Designing a minibinder for a bacterial SAM-dependent methyltransferase

Target methyltransferase: MPRTSPPRLWSTCTLAGHRFQLLNLDHPQIASRVLGDLEAGIAVYYDRRWDVTTRFCRFLLTHPAWVAGRSVLVLGAGLGLETLVIGRLCATLYLNDRAPGALDLCAQQLRRNGITEFTCLCGPYETLALPPVDLLVGCYLVYNRDTAAAMRQLLARHTPPVLLSNDNLLSWQSLLRETRRPHRPLLPPDDLPCLLFDMDAPEPEMAHGRARRRRLWRGDLVPNLWEDKA

Starting binder: MKMVNFILNAFKESKDEDKRFYFMAYIVEYLAYESMQKEDKGEDMEEVKKASEEVIEVLKEAIKKGEPRLQGLLEVIQKMYNYFFNPENR

The predicted pose of the binder on its target:
């Protein structure tokens, strides 16, 4: 029989009562995009989903006022579920990633979910010409020395407020010690660091989440392996 | 591990030293972050351990055959491997 079923391109995800269609990361089209980007010397992280992203998305769905009705730029968007959650809630959506393959796949994923109006901005966010938005959002953007430096560079610029969520890695802790930009925690004590940089948001009732006691592997010791690239 | 195996095959088939470096950098970084996430979740790490062992041997052989640029990647994955899988660190 000529019909052997290829892997499904789309799968259904349900989160906090909301349904989303997600690209199946095991699909050969994803593998082809990864290979193409690597051949061009572009680092790839969009072929994986991160637990911290799912936890952040659950927070946004239960506290939608942070993004609802606003213009939002999602930094380092990848194929993250946060782009779908924010895109469903916000008024105007901008997406940034340095990997053009990530943005192309993200656009397909957004359209699959009925989100058809958005703007893609390809390049490193630390030097990006920022569009006129109410809020910058980033999830799991700081995971080694170089990404901490990039985020320090962004936070030192004159920007709209920045909402960040991350794992509590040494690089993340280092960023928080070194930045002079005012910031405060936004999440209850459930171990997900989620911070607002800049001041105009109301003080949340639970402004401090105690960092979860995690075994912090020295993942921050993995160097930026692309430094040898011209 | 399907992606790692796919890119590892691309590494073995390519004669372009820049692309070979990019492929291996991806693989080493993938295995490092995958090991971290699995340990954090208490998940079985045998598949990542075996993949890491294979990549270490591939790197050693390529360096021996004249690709010294890969030495930094070998050092990173050996450091990662020792951290997660050396009995003395448990």
């Amino acid at each position: 029989m000529p019909r052997t079923s290829p892997p499904r391109l789309w799968s259904t995800c349900t989160l906090a009562g909301h349904r989303f269609q997600l690209l199946n990361l095991d699909h050969p089209q994803i593998a082809s995009r990864v290979l193409g980007d690597l051949e061009a010397g572009i680092a790839v992280y969009y072929d994986r989903r991160w637990d911290v992203t799912t936890r952040f998305c659950r927070f946004l769905l239960t506290h939608p006022a942070w993004v609802a009705g606003r213009s939002v730029l999602v930094l380092g968007a990848g194929l993250g579920l946060e782009t779908l959650v924010i895109g469903r809630l916000c008024a105007t959506l901008y997406l940034n990633d340095r990997a053009p393959g990530a943005l192309d796949l993200c656009a397909q994923q957004l359209r699959r979910n009925g989100i058809t109006e958005f703007t893609c901005l390809c390049g490193p966010y630390e030097t990006l010409a920022l569009p006129p938005v109410d809020l910058l959002v980033g999830c799991y953007l700081v995971y080694n020395r170089d990404t901490a430096a990039a985020m320090r560079q962004l936070l030192a610029r004159h920007t709209p407020p920045v909402l960040l969520s991350n794992d509590n890695l040494l690089s993340w802790q280092s960023l928080l010690r070194e930045t002079r930009r005012p910031h405060r925690p936004l999440l209850p004590p459930d171990d997900l660091p989620c911070l607002l940089f800049d001041m105009d948001a109301p003080e949340p009732e639970m402004a401090h989440g105690r960092a979860r006691r995690r075994r912090l592997w020295r993942g921050d010791l993995v160097p930026n392996l692309w430094e040898d690239k011209a | 591990m399907k992606m790692v195996n796919f890119i590892l095959n691309a590494f073995k088939e390519s004669k372009d030293e820049d692309k070979r470096f990019y492929f291996m950098a991806y693989i080493v970084e993938y295995l490092a972050y995958e090991s971290m996430q699995k340990e954090d979740k208490g998940e079985d790490m045998e598949e990542v351990k075996k993949a890491s062992e294979e990549v270490i041997e591939v790197l050693k052989e390529a360096i021996k055959k004249g690709e010294p640029r890969l030495q930094g990647l070998l050092e990173v994955i050996q450091k990662m491997y020792n951290y997660f899988f050396n009995p003395e660190n448990r």

Every structure and outcome here is a computed prediction, and none has been measured.

Q: Would E39F, F84Y and N89R together be a step backward for this binder?

A: No, the prediction is more like standing still. Binder E39 and N89 only graze target R215, while F84 rests on target W217. None of the new side chains finds a lasting partner, and binder Y33 loses its hold on target Y143. The starting design remains the baseline.

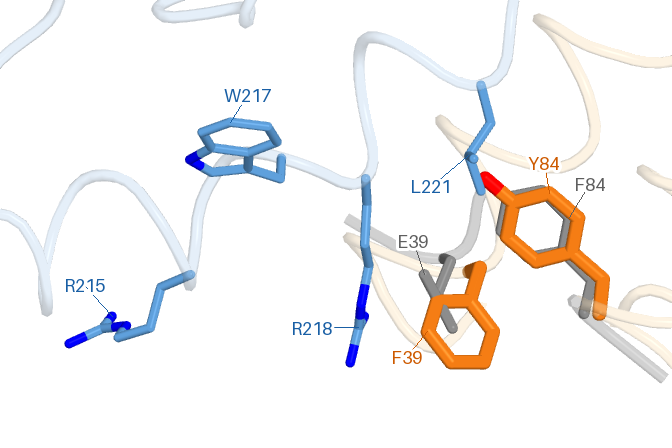
E39F and F84Y near target R215, W217 and L221, with old side chains gray, new ones orange and target residues blue. Each close-up shows one of several predicted models, with close polar atoms joined by dashes; only those that persist from model to model count as bonds in the text.

Q: How would you characterise the impact of Y33F on the bound state?

A: The modelled bound state is stabilised. Removing this hydroxyl on helix 2 costs a hydrogen bond to the backbone of target Y143, but the ring stays against target W50, Y143 and V222 and adds Y140. This largely aromatic pocket seems to prefer a nonpolar ring. Binder K41 also gains a salt bridge to target D51. The mutant becomes the baseline.

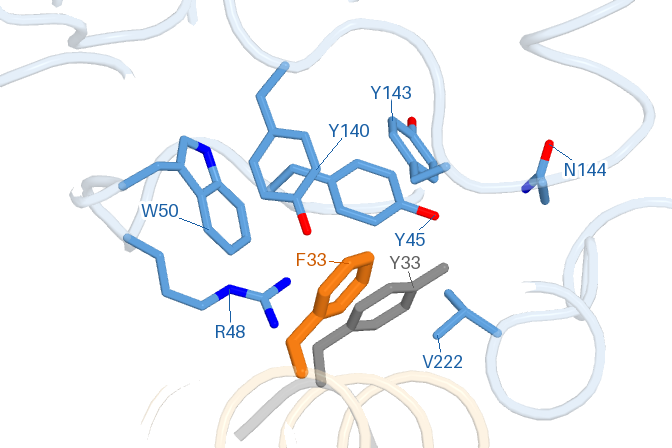
Y33F among target W50, Y140, Y143 and V222.

Q: Would the binder bind better or worse after Q37E?

A: Neither, predicted binding is similar. Binder Q37 lies against target W50, whereas glutamate sits near the like charge of target D167, and the salt bridge from binder K41 disappears. These apparent drawbacks cost little, and the baseline stays.

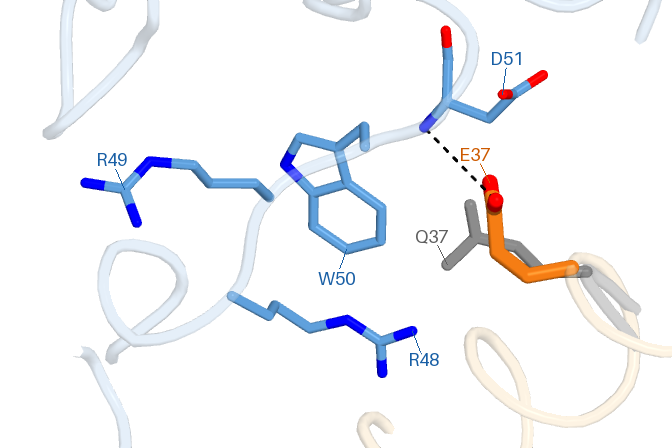
Q37E beside target R48, R49, W50 and D51.

Q: Would Y22F, D40S and Y83F set this binder back?

A: No, predicted binding holds level, and the baseline is kept. Binder F22 retains target G41 and W226 but loses L38 and K229, and S40 gives up salt bridges to target R215 and R218. Binder F83 settles against target R215, L216 and W217, so gains may offset losses.

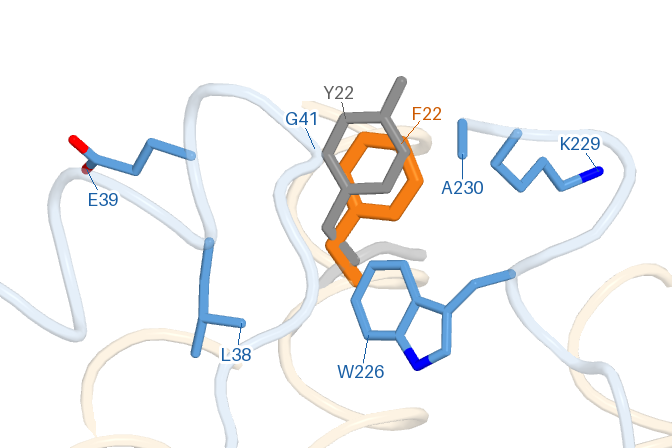
Y22F near target L38, G41, W226 and K229.

Q: What impact does M3R have on the bound state?

A: The computed bound state is essentially unaltered. On helix 1, arginine keeps methionine's contacts with target A31 and V34, adding a salt bridge to target D47 and a hydrogen bond to the backbone of target L25. The cost of taking a charge out of water may cancel the gain. The baseline keeps M3.

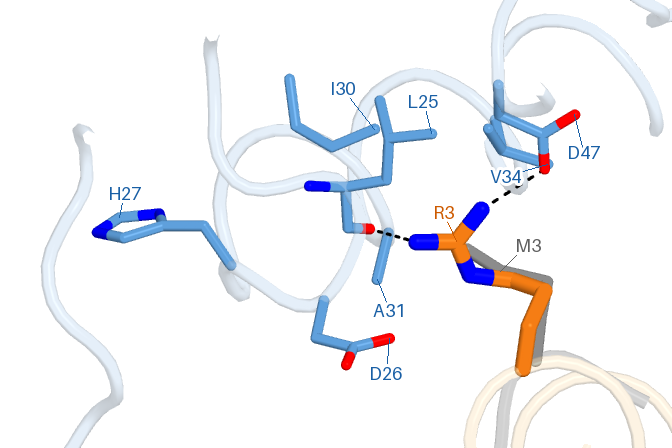
M3R with target L25, A31, V34 and D47.

Q: Would binding be better or worse after D40E?

A: Neither, it is expected to be similar, so D40 stays. The longer acid loses the salt bridges to target R215 and R218 but also escapes the like charge of target D167, perhaps an even trade.

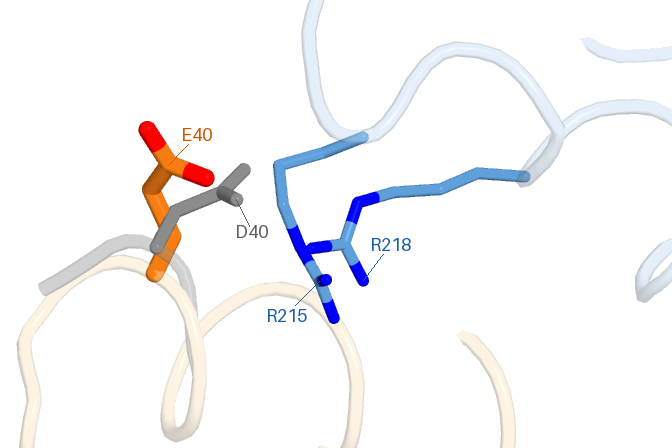
D40E near target R215 and R218.

Q: Would F84Y alone be a step backward?

A: No, the model has the binder standing still. In the baseline, F84 on helix 4 touches target L221, while tyrosine makes no stable contact. That interaction appears to contribute little, and the replacement is not kept.

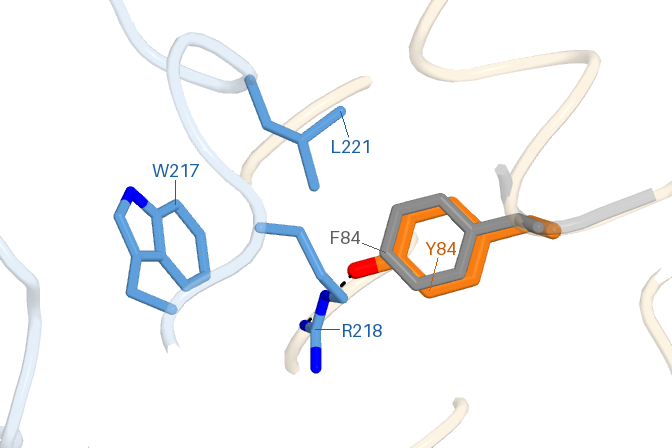
F84Y near target W217, R218 and L221.

Q: How would you characterise the bound state after K19R, A25M and F84Y?

A: Its predicted stability is about the same. Binder R19 turns a contact with target E39 into a salt bridge, and M25 reaches target L225 as well as W226, while Y84 again lets go of target L221. Extra contacts need not bring a benefit, and the baseline stands.

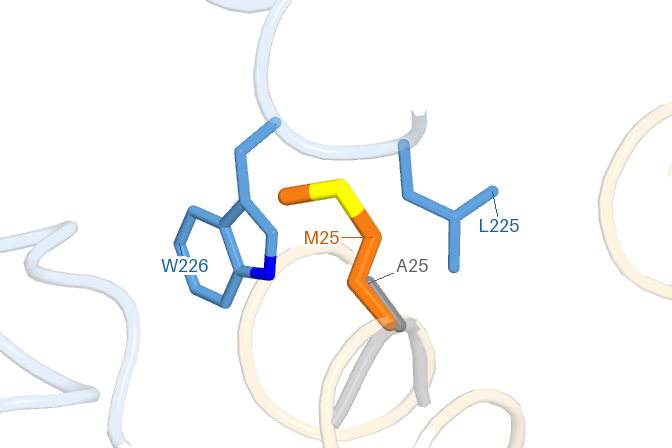
A25M beside target L225 and W226.

Q: Would the binder bind better or worse after E29F, K79E and F84H?

A: Worse, according to the prediction. Binder F29 reaches target Y143 but loses glutamate's hydrogen bonds to target Y45 and W226. Binder E79 now brushes target W217, and position 84 shifts there from target L221. Since binder Y22 and A25 both come away from target W226, the bulky ring at 29 may disturb the fit of helix 2, though its effect is not isolated. The mutant is dropped.

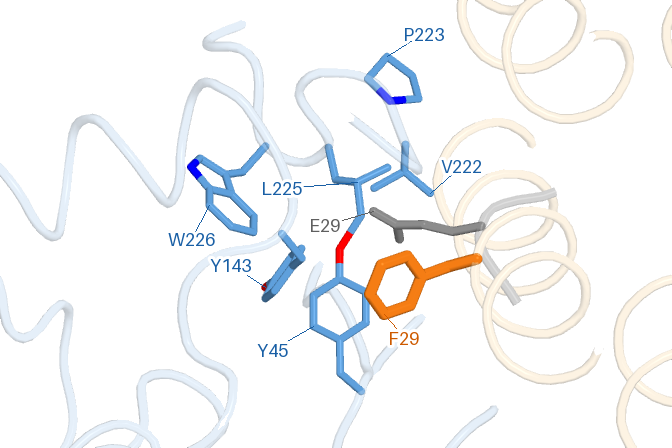
E29F among target Y45, Y143, V222 and W226.

Q: Would I7Y, V28M and V76F be a step backward for this binder?

A: Yes, predicted binding worsens greatly. In the baseline, I7 fits against target L35 and L38, V28 against target L225, and V76 against target P223 and L225. Each replacement is larger, so crowding is plausible, but the mutant cannot be placed reliably on the target and its contacts offer no explanation. It is discarded.

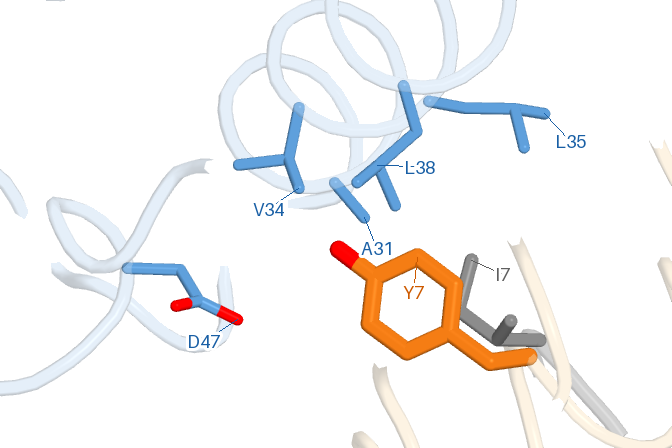
I7Y with target V34, L35 and L38.

Q: How do F23Y, Y26W and F33E affect the bound state?

A: The modelled bound state is strongly destabilised. Binder Y23 keeps its neighbours and adds a hydrogen bond to target E39. Binder W26 gains target W226 but loses target V34 and the hydrogen bond to D47. Binder E33 pairs with target R218 and leaves Y140, Y143 and V222. Vacating that pocket is a likely cost, though the blame may be shared. The baseline is unchanged.

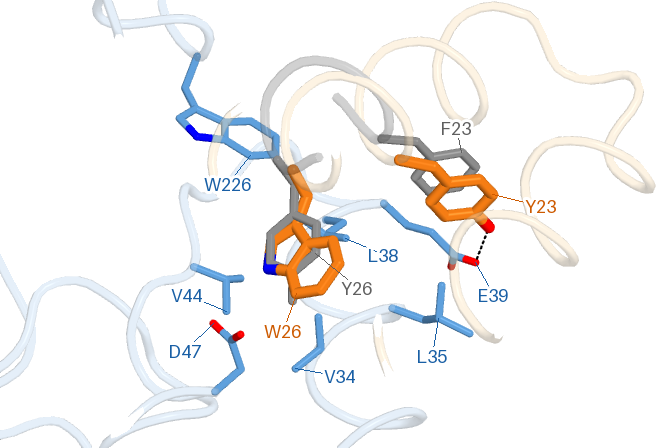
Y26W and F23Y near target L35, L38, E39 and D47.

Q: Would binding be better or worse after Y26K, R69E and Y83N?

A: Far worse, the model predicts. Binder K26 forms a salt bridge with target D47 and a hydrogen bond to the backbone of target V44, yet loses the ring's packing against target V34 and V44. Binder E69 loses a faint contact with target K229, and N83 rests on target W217. Positions 69 and 83 are barely engaged in the baseline, which points tentatively to the missing ring at 26. None is kept.

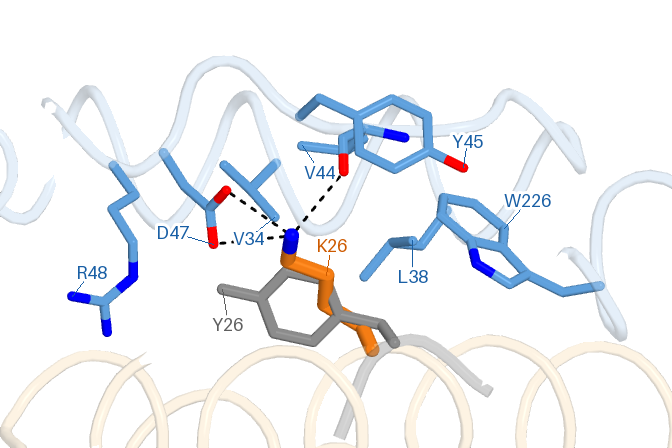
Y26K among target V34, L38, V44 and D47.

Q: Would M3R, E29T and L73H set this binder back?

A: No, they are a predicted step forward. Binder R3 forms a salt bridge with target D47 and hydrogen bonds to the target backbone at L25 and D47. The smaller T29 still touches target Y45 but gives up glutamate's hydrogen bonds, so these appear dispensable. Binder H73 keeps leucine's contact with target L225 and adds a hydrogen bond to its backbone, while binder F21 now meets target W226, E227 and D228. M3R alone is neutral, so the gain seems to need at least one of its companions. All three enter the baseline.

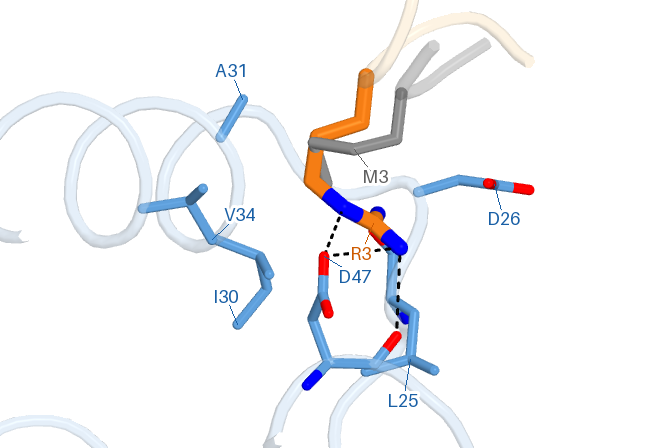
M3R with target L25, I30, A31, V34 and D47.

Q: How would you characterise the impact of F23M, Y26Q and F33V on the bound state?

A: The computed bound state is severely destabilised. Binder M23 loses target L38 and E39, Q26 loses target V34 and D47, and V33 keeps only target R48 and W50. These side chains probably cannot fill the space the rings occupy, although their separate effects are unknown. The baseline stays.

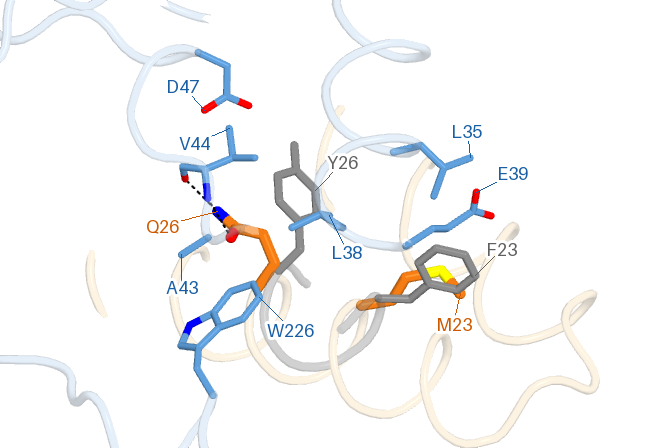
Y26Q and F23M near target L35, L38, V44 and D47.

Q: Would the binder bind better or worse after K19E, A32Q and Q37G?

A: Neither, binding is expected to be similar. Binder E19 brings a like charge to target E39, and G37 loses hydrogen bonds to target R48 and the backbone of R49. Binder Q32 may compensate by lying against target L221 and V222 and hydrogen bonding to the L221 backbone. The mutant is not carried forward.

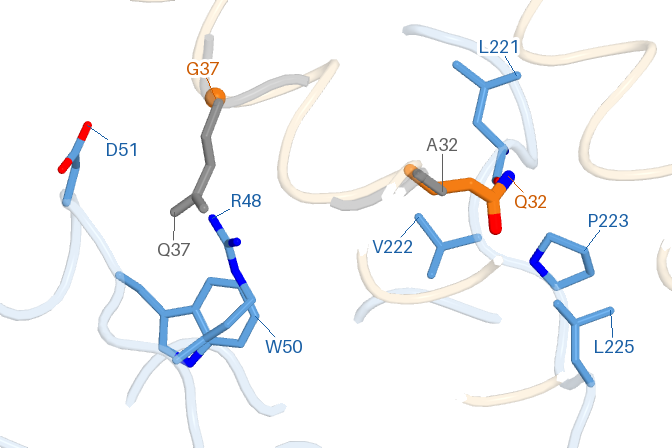
A32Q and Q37G near target R48, W50, L221 and V222.

The best design overall carries M3R, E29T, Y33F and L73H: MKRVNFILNAFKESKDEDKRFYFMAYIVTYLAFESMQKEDKGEDMEEVKKASEEVIEVLKEAIKKGEPRLQGHLEVIQKMYNYFFNPENR

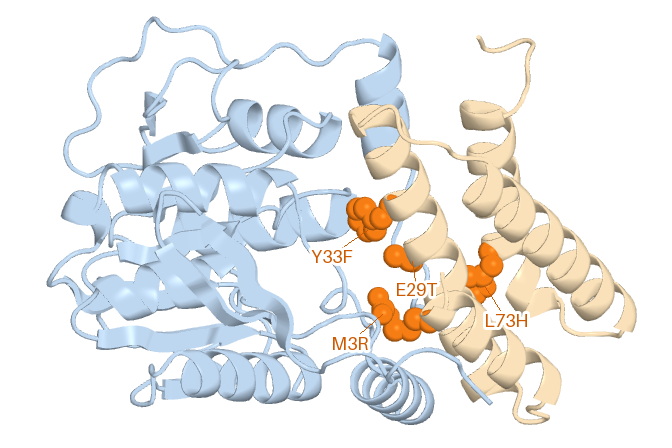
The final complex, with the target pale blue, the binder pale orange and side chains that differ from the start as orange spheres.

The predictions favor a binder whose helix 2 presents a row of aromatic rings: F23 against target L35 and L38, Y26 against target V34, L38 and V44 with a hydrogen bond to D47, and F33 among target W50, Y140, Y143 and V222. The preference for phenylalanine over tyrosine at 33 is the only gain traced to a single replacement. As a set, the predictions also favor arginine at binder position 3 by target D47, a small threonine at 29 by target Y45, and histidine at 73 by the backbone of target L225.

They disfavor mutants that replace binder Y26, put an acid or a small side chain at 33, place a phenyl ring at 29, or enlarge I7, V28 and V76 together, although each warning comes from combined replacements. Binder positions 19, 37, 40 and 84 look more tolerant, and an added salt bridge is not by itself enough to improve predicted binding.